# Mutating an antibody Fv against ribosomal protein uS10

The starting design is an antibody Fv that sits across strands and a loop of its target, small ribosomal subunit protein uS10.

Target: MSAPNQKIRIRLKAFDYKLIDQSALEIVDTAKRTGAVVKGPVPLPTRIQRFDVLRSPHVNKTSRDQFEIRTHQRLMDIVDPTDKTVDALMKLDLPAGVDVEIKLQ

Starting design: VH: QVQLVQSGAEVKKPGSSVKVSCKASGYSFIDGDYHWVRQAPGQGLEWMGEIDPDDGEIDYNQRFKGRVTITADESTSTAYMELSSLRSEDTAVYYCARRIFIGLNSGYIWGQGTLVTVSS VL: DIVMTQTPLSLSVTPGQPASISCRSSQSLVENNGHTFLHWYLQKPGQSPQLLIYEVSNRFSGVPDRFSGSGSGTDFTLKISRVEAEDVGVYYCMQSAQPQLTFGQGTKLEIK

Predicted complex (target, then binder):
């Protein structure tokens, strides 16, 4: 079922920037093959979480390692999707390391 | 195009709170985030925080920790910033800003600003 | 936090002459896909900041071509080839490579 003037907003999150960009391109290509117009993908700011891990318990505070986790984000809108577009996107086999959020508008 | 319209100027007493609104009108391919930035008279720009209404994530500038509350109402396309325990140094113009996408690139557009004056 | 440092902080220019403003970031503003989240704004007297240049070198709609941006990594420059009276105000660089937006101190441009 297609609704007039609907848009699908897709937000991707991943720790691996190469993986997220590959997945974004797959989504774009899939949507375009069904005749939909795609806006993006555009990068959003990378979220960075930093952690301090002491090398040994009871060692002085200057003996520690810092680690960070980077969460990359990509945003895209699929404009004028058809039922074929939705069906094709649901069949995509994206890597497990890519989190996909989909919102209909 | 997208426009950001903010609530009007306010005069407040020390110790009180102020809540500024920012309404987005029009639509384009735009980030959902609302950023709040202030500018004291004759000073530069200071980021206060942001909200992403799509996932509910909020980031605050630690300088304002405990005094700033940022909220958003997606049904009205409006974001709010409330600053409590006001002091005279909180006198400033408060701006909202949102990321817009231009092709594959992005920039930020700003609201007109809301002057908040804190005086006895 | 990414610290943004602008130079000069004040600039007095004869109309028709060029002007150049430098902005340096404390860390790279380049994302892995090649985007560099460095923007330039002009705040004219009594107004909100207005976007001039987005992502280093792209002029926003309605911005005259006498404005140009360049740079990479951590060092960026805004140039005005021929300063006009309407160009007076405070210029800010801004980074959006991280959620916390940070700004240069501003460069006040005046006409001699």
């Amino acid at each position: 079922m297609s609704a007039p003037n609907q848009k699908i907003r897709i937000r991707l999150k991943a720790f691996d920037y190469k993986l997220i960009d590959q997945s974004a391109l797959e989504i774009v290509d899939t949507a375009k093959r069904t005749g939909a117009v795609v806006k993006g993908p555009v990068p959003l700011p990378t979220r960075i979480q930093r952690f301090d891990v002491l090398r040994s318990p009871h060692v002085n505070k200057t003996s520690r390692d810092q680690f960070e986790i980077r969460t990359h984000q990509r945003l895209m809108d699929i404009v004028d999707p058809t039922d074929k577009t939705v069906d094709a996107l649901m069949k995509l086999d994206l890597p497990a390391g890519v989190d996909v959020e989909i919102k209909l508008q | 195009q997208v426009q950001l319209v903010q609530s009007g100027a306010e005069v407040k007493k020390p110790g009180s709170s102020v809540k500024v609104s920012c309404k987005a009108s029009g639509y384009s391919f735009i980030d959902g985030d609302y950023h709040w930035v202030r500018q004291a008279p004759g000073q530069g720009l200071e980021w206060m925080g942001e909200i992403d209404p799509d996932d509910g994530e909020i980031d605050y500038n630690q300088r304002f920790k405990g005094r700033v509350t940022i909220t958003a109402d997606e049904s009205t396309s409006t974001a709010y910033m409330e600053l409590s325990s006001l002091r005279s140094e909180d006198t400033a113009v408060y701006y909202c800003a949102r990321r817009i996408f231009i092709g594959l690139n992005s920039g930020y557009i700003w609201g007109q600003g809301t002057l908040v004056t804190v005086s006895s | 936090d990414i610290v943004m440092t602008q130079t000069p902080l004040s600039l007095s220019v004869t109309p028709g002459q060029p002007a150049s403003i430098s902005c340096r970031s404390s860390q790279s503003l380049v994302e892995n896909n090649g985007h560099t989240f460095l923007h330039w704004y002009l705040q004219k007297p009594g107004q909100s900041p207005q976007l001039l240049i987005y992502e280093v070198s792209n002029r926003f709609s309605g911005v005259p071509d006498r404005f140009s941006g360049s740079g990479s990594g951590t060092d960026f420059t805004l140039k005005i080839s021929r300063v006009e009276a309407e160009d007076v105000g405070v210029y800010y660089c801004m980074q959006s490579a991280q959620p916390q937006l940070t700004f240069g101190q501003g460069t006040k441009l005046e006409i001699k």

Binder residues carry H: or L: for the heavy or light chain and are numbered sequentially along each; target residues have no prefix. All structures and binding effects here are computed, not measured.

Acidic side chains in CDR-H2 pair with the target's Arg11, Lys13, Arg47 and Lys103. H:Phe29 and H:Phe101 lie against a nonpolar patch around Val42 and Leu75, while CDR-L1 meets Tyr17, Pro43 and Thr46. This design is the first reference, the running best against which each mutant is compared.

## 1. H:Phe101 to Met and H:Leu104 to Ile

In CDR-H3, H:Phe101 rests on Val42, Leu44 and Leu75, and H:Leu104 grazes Pro41, Val42 and Pro43. The double mutant scores below the reference. It has no reliable pose, so contacts cannot explain the loss, and neither mutation can be singled out.

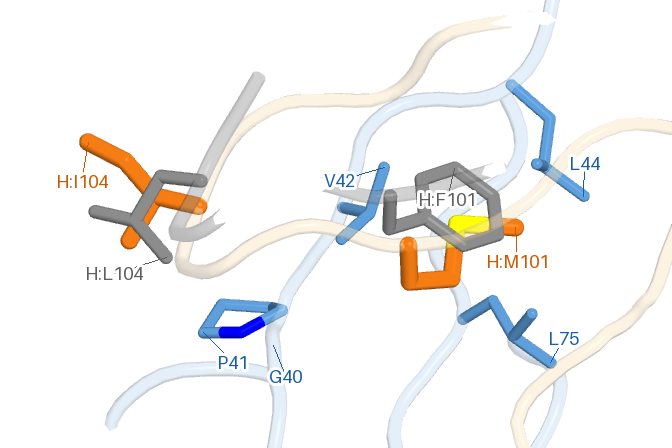
H:Phe101 to Met and H:Leu104 to Ile, with old side chains gray, new ones orange, and target Gly40, Pro41, Val42, Leu44 and Leu75 blue. The close-ups each come from a single predicted structure, whose polar contacts are dashed; the text goes by what most predictions agree on, which may be fewer bonds.

## 2. L:Asn32 to Phe

L:Asn32, in CDR-L1, lies against Tyr17. With phenylalanine, the modelled interface improves greatly, and this mutant becomes the reference.

The ring meets Asp21, Pro41, Pro43 and Arg74, and the pose shifts. H:Asp31 gains a salt bridge to Arg9, H:Asp55 gains one to Arg11, and H:Leu104 settles on Val42, while H:Phe29 leaves Lys39, Gly40 and Val42. Aromatic rings suit proline surfaces, but the benefit may owe as much to the rearrangement.

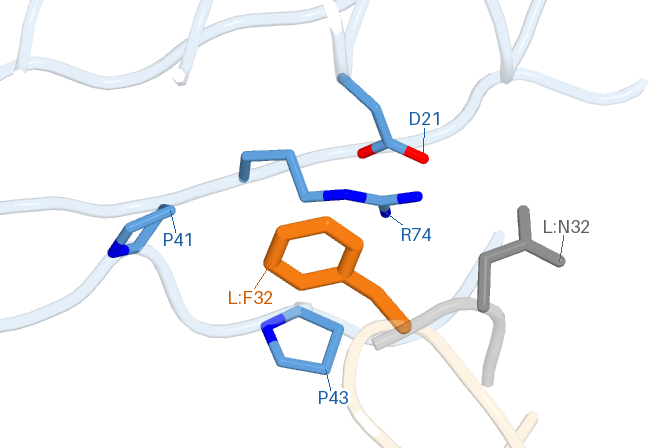
L:Asn32 to Phe near Asp21, Pro41, Pro43 and Arg74, with the old binder overlaid on the new pose.

## 3. L:Phe32 to Gly and L:His35 to Tyr

This mutant removes that ring and replaces nearby L:His35, which contacts Val42 and Pro43. Predicted affinity is far lower, so the reference stands.

The pose shifts again. L:Gly32 only brushes Tyr17, Asp21 and Arg74, L:Tyr35 contacts just Pro43, and H:Leu104 loses Val42. Reduced packing on the target loop is a plausible cause, though the two mutations cannot be separated here.

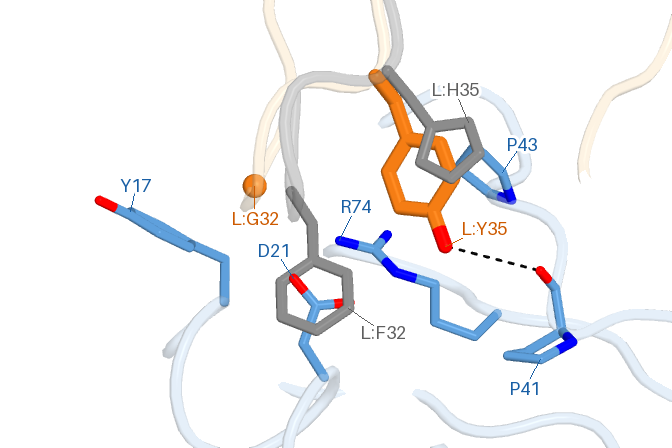
L:Phe32 to Gly and L:His35 to Tyr near Tyr17, Asp21, Pro41, Pro43 and Arg74, with the old binder overlaid on the new pose.

## 4. L:Phe32 to Gly and L:Pro99 to Val

Glycine again replaces the ring lying on Pro41 and Pro43, now alongside a mutation in CDR-L3, where L:Pro99 touches Arg47. The pair comes out ahead in the prediction, and both mutations enter the reference.

L:Gly32 hardly reaches Arg74, but L:Val99 contacts Pro45 and Arg47 and makes a backbone-to-backbone hydrogen bond with Thr46. L:Asp1 also gains a salt bridge to Arg50. Proline constrains the backbone and lacks an amide hydrogen, so replacing it may permit the new hydrogen bond, although neither mutation is tested alone.

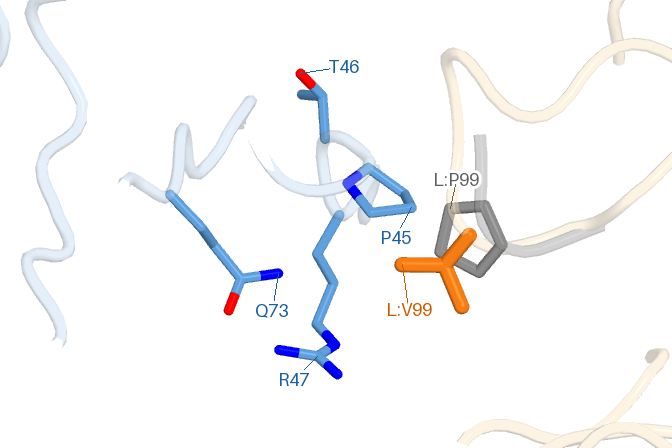
L:Pro99 to Val beside Pro45, Thr46, Arg47 and Gln73.

## 5. H:Phe101 to His and H:Tyr108 to Leu

H:Phe101 covers Val42, Leu44 and Leu75, while H:Tyr108, also in CDR-H3, skims Pro45. The modelled interface deteriorates sharply.

H:His101 keeps only Leu75, H:Leu108 makes no stable contact, and H:Leu104 loses Val42. A smaller, more polar ring probably suits this nonpolar patch poorly, but the second mutation may contribute.

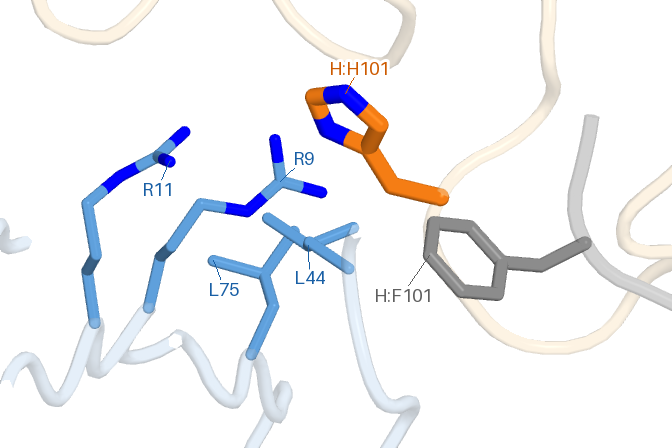
H:Phe101 to His near Arg9, Arg11, Leu44 and Leu75, with the old binder overlaid on the new pose.

## 6. H:Glu57 to Asn

In the reference, H:Glu57 of CDR-H2 lies against Arg47. Shorter, neutral asparagine is predicted to diminish binding. It still touches Arg47, and H:Leu104 adds a contact with Gly40, so the contacts leave the decline unexplained.

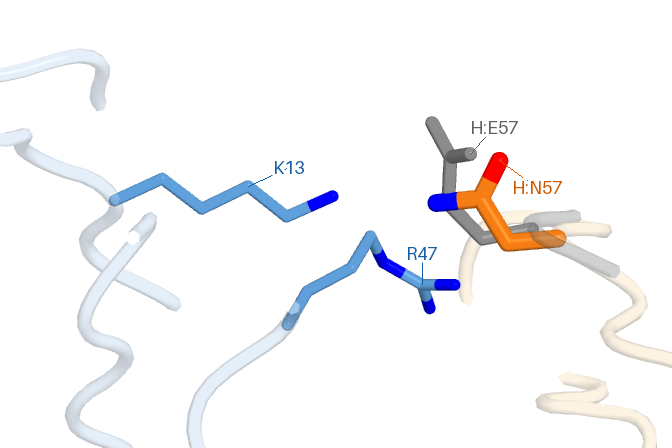
H:Glu57 to Asn beside Lys13 and Arg47.

## 7. L:His35 to Tyr

L:His35 now rests on Pro43 alone. With tyrosine, predicted affinity is higher, and the mutation is carried forward.

L:Tyr35 spans Val42 and Pro43, and this broader packing presumably outweighs the lost hydrogen bond between L:Glu31 and Thr46. Mutant 3 has the same CDR-L1 sequence but retains L:Pro99, which suggests that this loop's fit depends on CDR-L3.

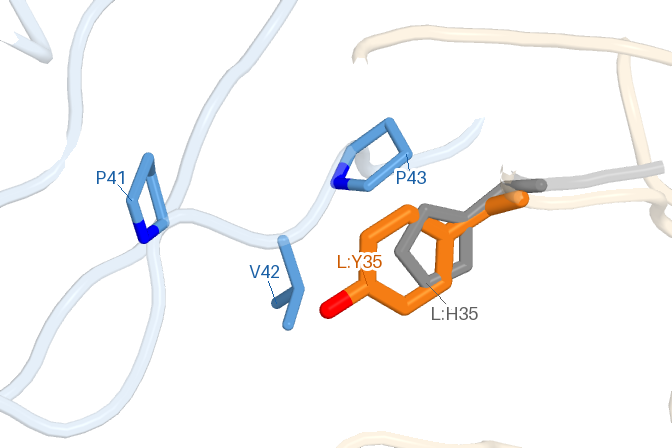
L:His35 to Tyr beside Pro41, Val42 and Pro43.

## 8. H:Glu57 to Ser

H:Glu57, still against Arg47, this time becomes serine. The mutant scores level with the reference and is not kept. Serine makes only glancing contact with Lys13 and Arg47. The negative charge therefore seems dispensable, and its loss alone is unlikely to explain the asparagine result.

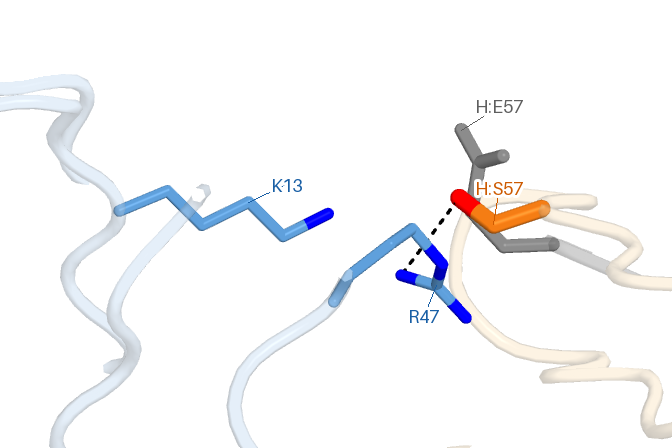
H:Glu57 to Ser beside Lys13 and Arg47.

## 9. H:Tyr34 to Ile and L:Gln98 to Glu

H:Tyr34 in CDR-H1 has no consistent target contact, and L:Gln98 in CDR-L3 leans on Ile48. Predicted affinity is essentially unchanged, and the reference stays.

H:Ile34 likewise lacks a steady partner. L:Glu98 keeps Ile48 and forms a salt bridge with Arg70, while H:Asp55 gains one with Arg47. Either these bridges add little or the mutations offset each other.

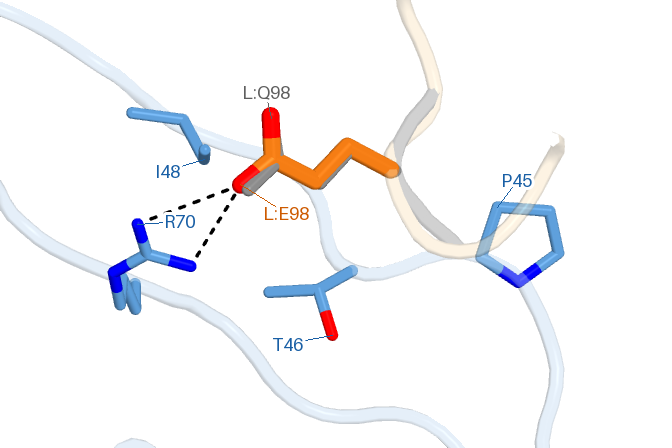
L:Gln98 to Glu near Pro45, Thr46, Ile48 and Arg70.

## 10. H:Asp59 to Glu

H:Asp59 in CDR-H2 both presses against Arg47 and pairs with its charge. Lengthening the side chain leaves the modelled interface about as good as before. Glutamate retains the salt bridge without the packing, suggesting that either acid serves here.

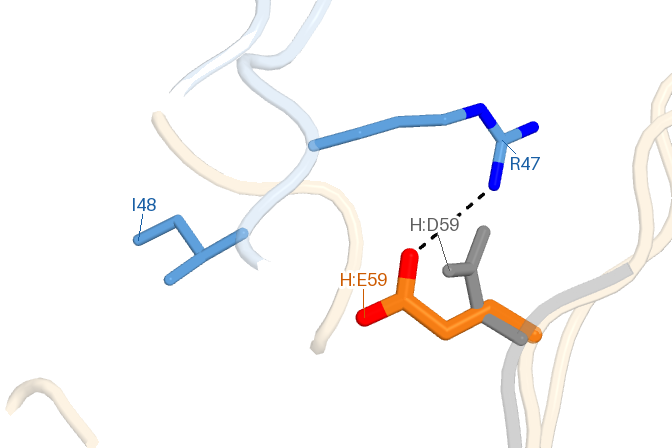
H:Asp59 to Glu beside Arg47 and Ile48.

## 11. L:Gln27 to His

L:Gln27 in CDR-L1 just reaches Arg70. Histidine comes out even in the prediction. It makes no lasting target contact, consistent with a peripheral position that contributes little.

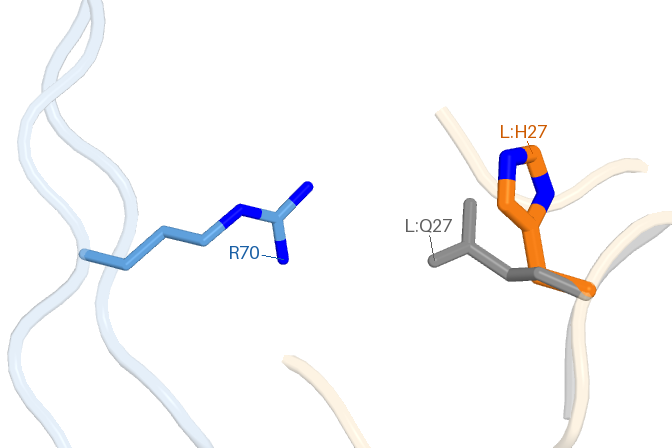
L:Gln27 to His near Arg70.

## 12. L:Gln98 to Glu

L:Gln98, resting on Ile48, now changes by itself. The mutant scores about the same as the reference and is set aside.

Glutamate again holds Ile48 and bridges to Arg70, which argues against a benefit being masked in mutant 9. The attraction may merely repay the cost of stripping water from the charged groups.

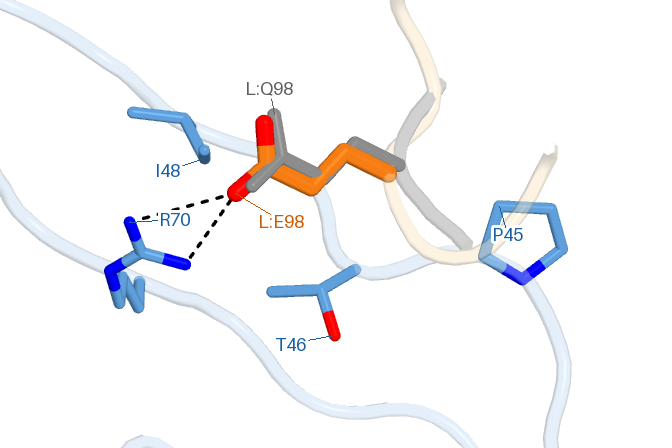
L:Gln98 to Glu with Pro45, Thr46, Ile48 and Arg70.

## 13. L:Tyr35 to Arg

L:Tyr35 lies across Val42 and Pro43. Arginine is predicted to diminish binding greatly.

L:Arg35 keeps only Pro43, and H:Leu104 also loses Val42, although L:Glu31 regains its hydrogen bond to Thr46. A flexible, charged side chain probably covers this nonpolar stretch less well than a broad ring.

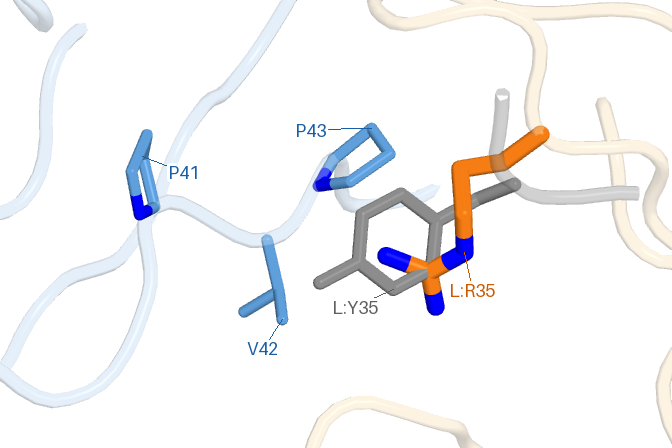
L:Tyr35 to Arg beside Pro41, Val42 and Pro43.

## 14. L:Val99 to Ala

L:Val99 touches Pro45 and Arg47 and bonds to the backbone of Thr46. With alanine, predicted affinity holds steady, so valine remains in the reference.

Alanine gives up Pro45 but preserves the Arg47 contact and the hydrogen bond. This supports the idea that the backbone matters more here than side-chain bulk.

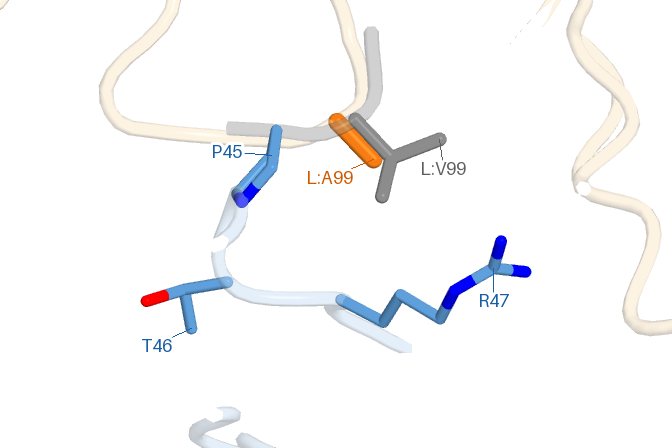
L:Val99 to Ala beside Pro45, Thr46 and Arg47.

## 15. H:Arg99 to Gln

H:Arg99 in CDR-H3 makes only light contact with Leu44 and Pro45. The glutamine mutant comes out far behind in the prediction.

Glutamine similarly grazes Pro43, Leu44 and Pro45, so direct contacts explain little. Elsewhere, despite some new contacts, H:Leu104 loses Val42, L:Glu31 loses Pro43 and L:Asp1 loses Arg50. The arginine may help position the surrounding loops.

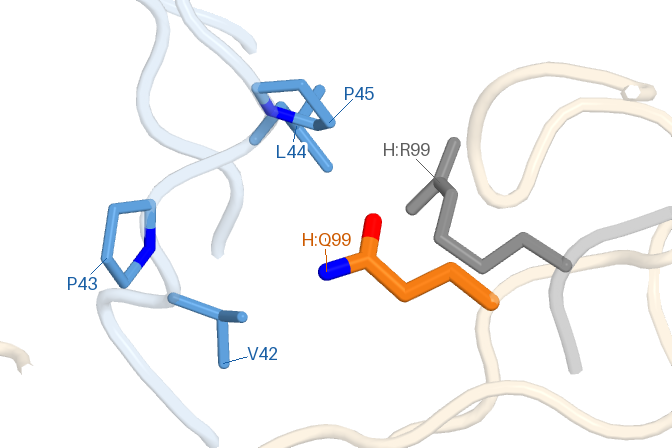
H:Arg99 to Gln near Val42, Pro43, Leu44 and Pro45.

## The best design and what the target wants

Mutant 7 ranks best, with predicted affinity far higher than the start's. It carries L:Asn32 to Gly, L:His35 to Tyr and L:Pro99 to Val.

Final design: VH: QVQLVQSGAEVKKPGSSVKVSCKASGYSFIDGDYHWVRQAPGQGLEWMGEIDPDDGEIDYNQRFKGRVTITADESTSTAYMELSSLRSEDTAVYYCARRIFIGLNSGYIWGQGTLVTVSS VL: DIVMTQTPLSLSVTPGQPASISCRSSQSLVEGNGYTFLHWYLQKPGQSPQLLIYEVSNRFSGVPDRFSGSGSGTDFTLKISRVEAEDVGVYYCMQSAQVQLTFGQGTKLEIK

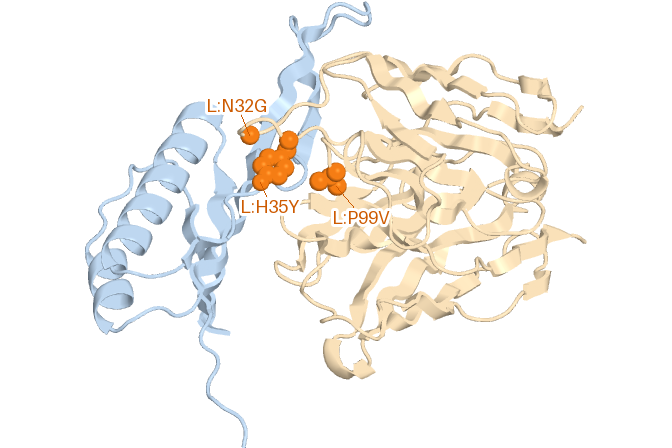
The final complex, with the target pale blue, the binder pale orange and side chains that differ from the start as orange spheres.

The predictions favor acidic side chains facing the target's basic strands. H:Asp31 pairs with Arg9; H:Asp52, H:Asp54 and H:Asp55 together engage Arg11, Lys13 and Lys103; and H:Glu50 and H:Asp59 meet Arg47. An additional salt bridge from L:98 brings no clear gain.

They also favor nonpolar cover for Val42, Pro43 and Leu75, supplied by L:Tyr35, L:Phe37, H:Leu104 and H:Phe101. At L:99, either valine or alanine allows a backbone hydrogen bond to Thr46, alongside one from L:Ala97 in the final design. Position L:32 depends on context: phenylalanine helps the starting design, while glycine fares well only in mutants that also replace L:Pro99.

The predictions disfavor arginine at L:35, asparagine at H:57, glutamine in place of H:Arg99, and both double mutants that replace H:Phe101. Every large predicted loss includes H:Leu104 leaving Val42, which makes that contact worth preserving, even though it is not shown to be the cause.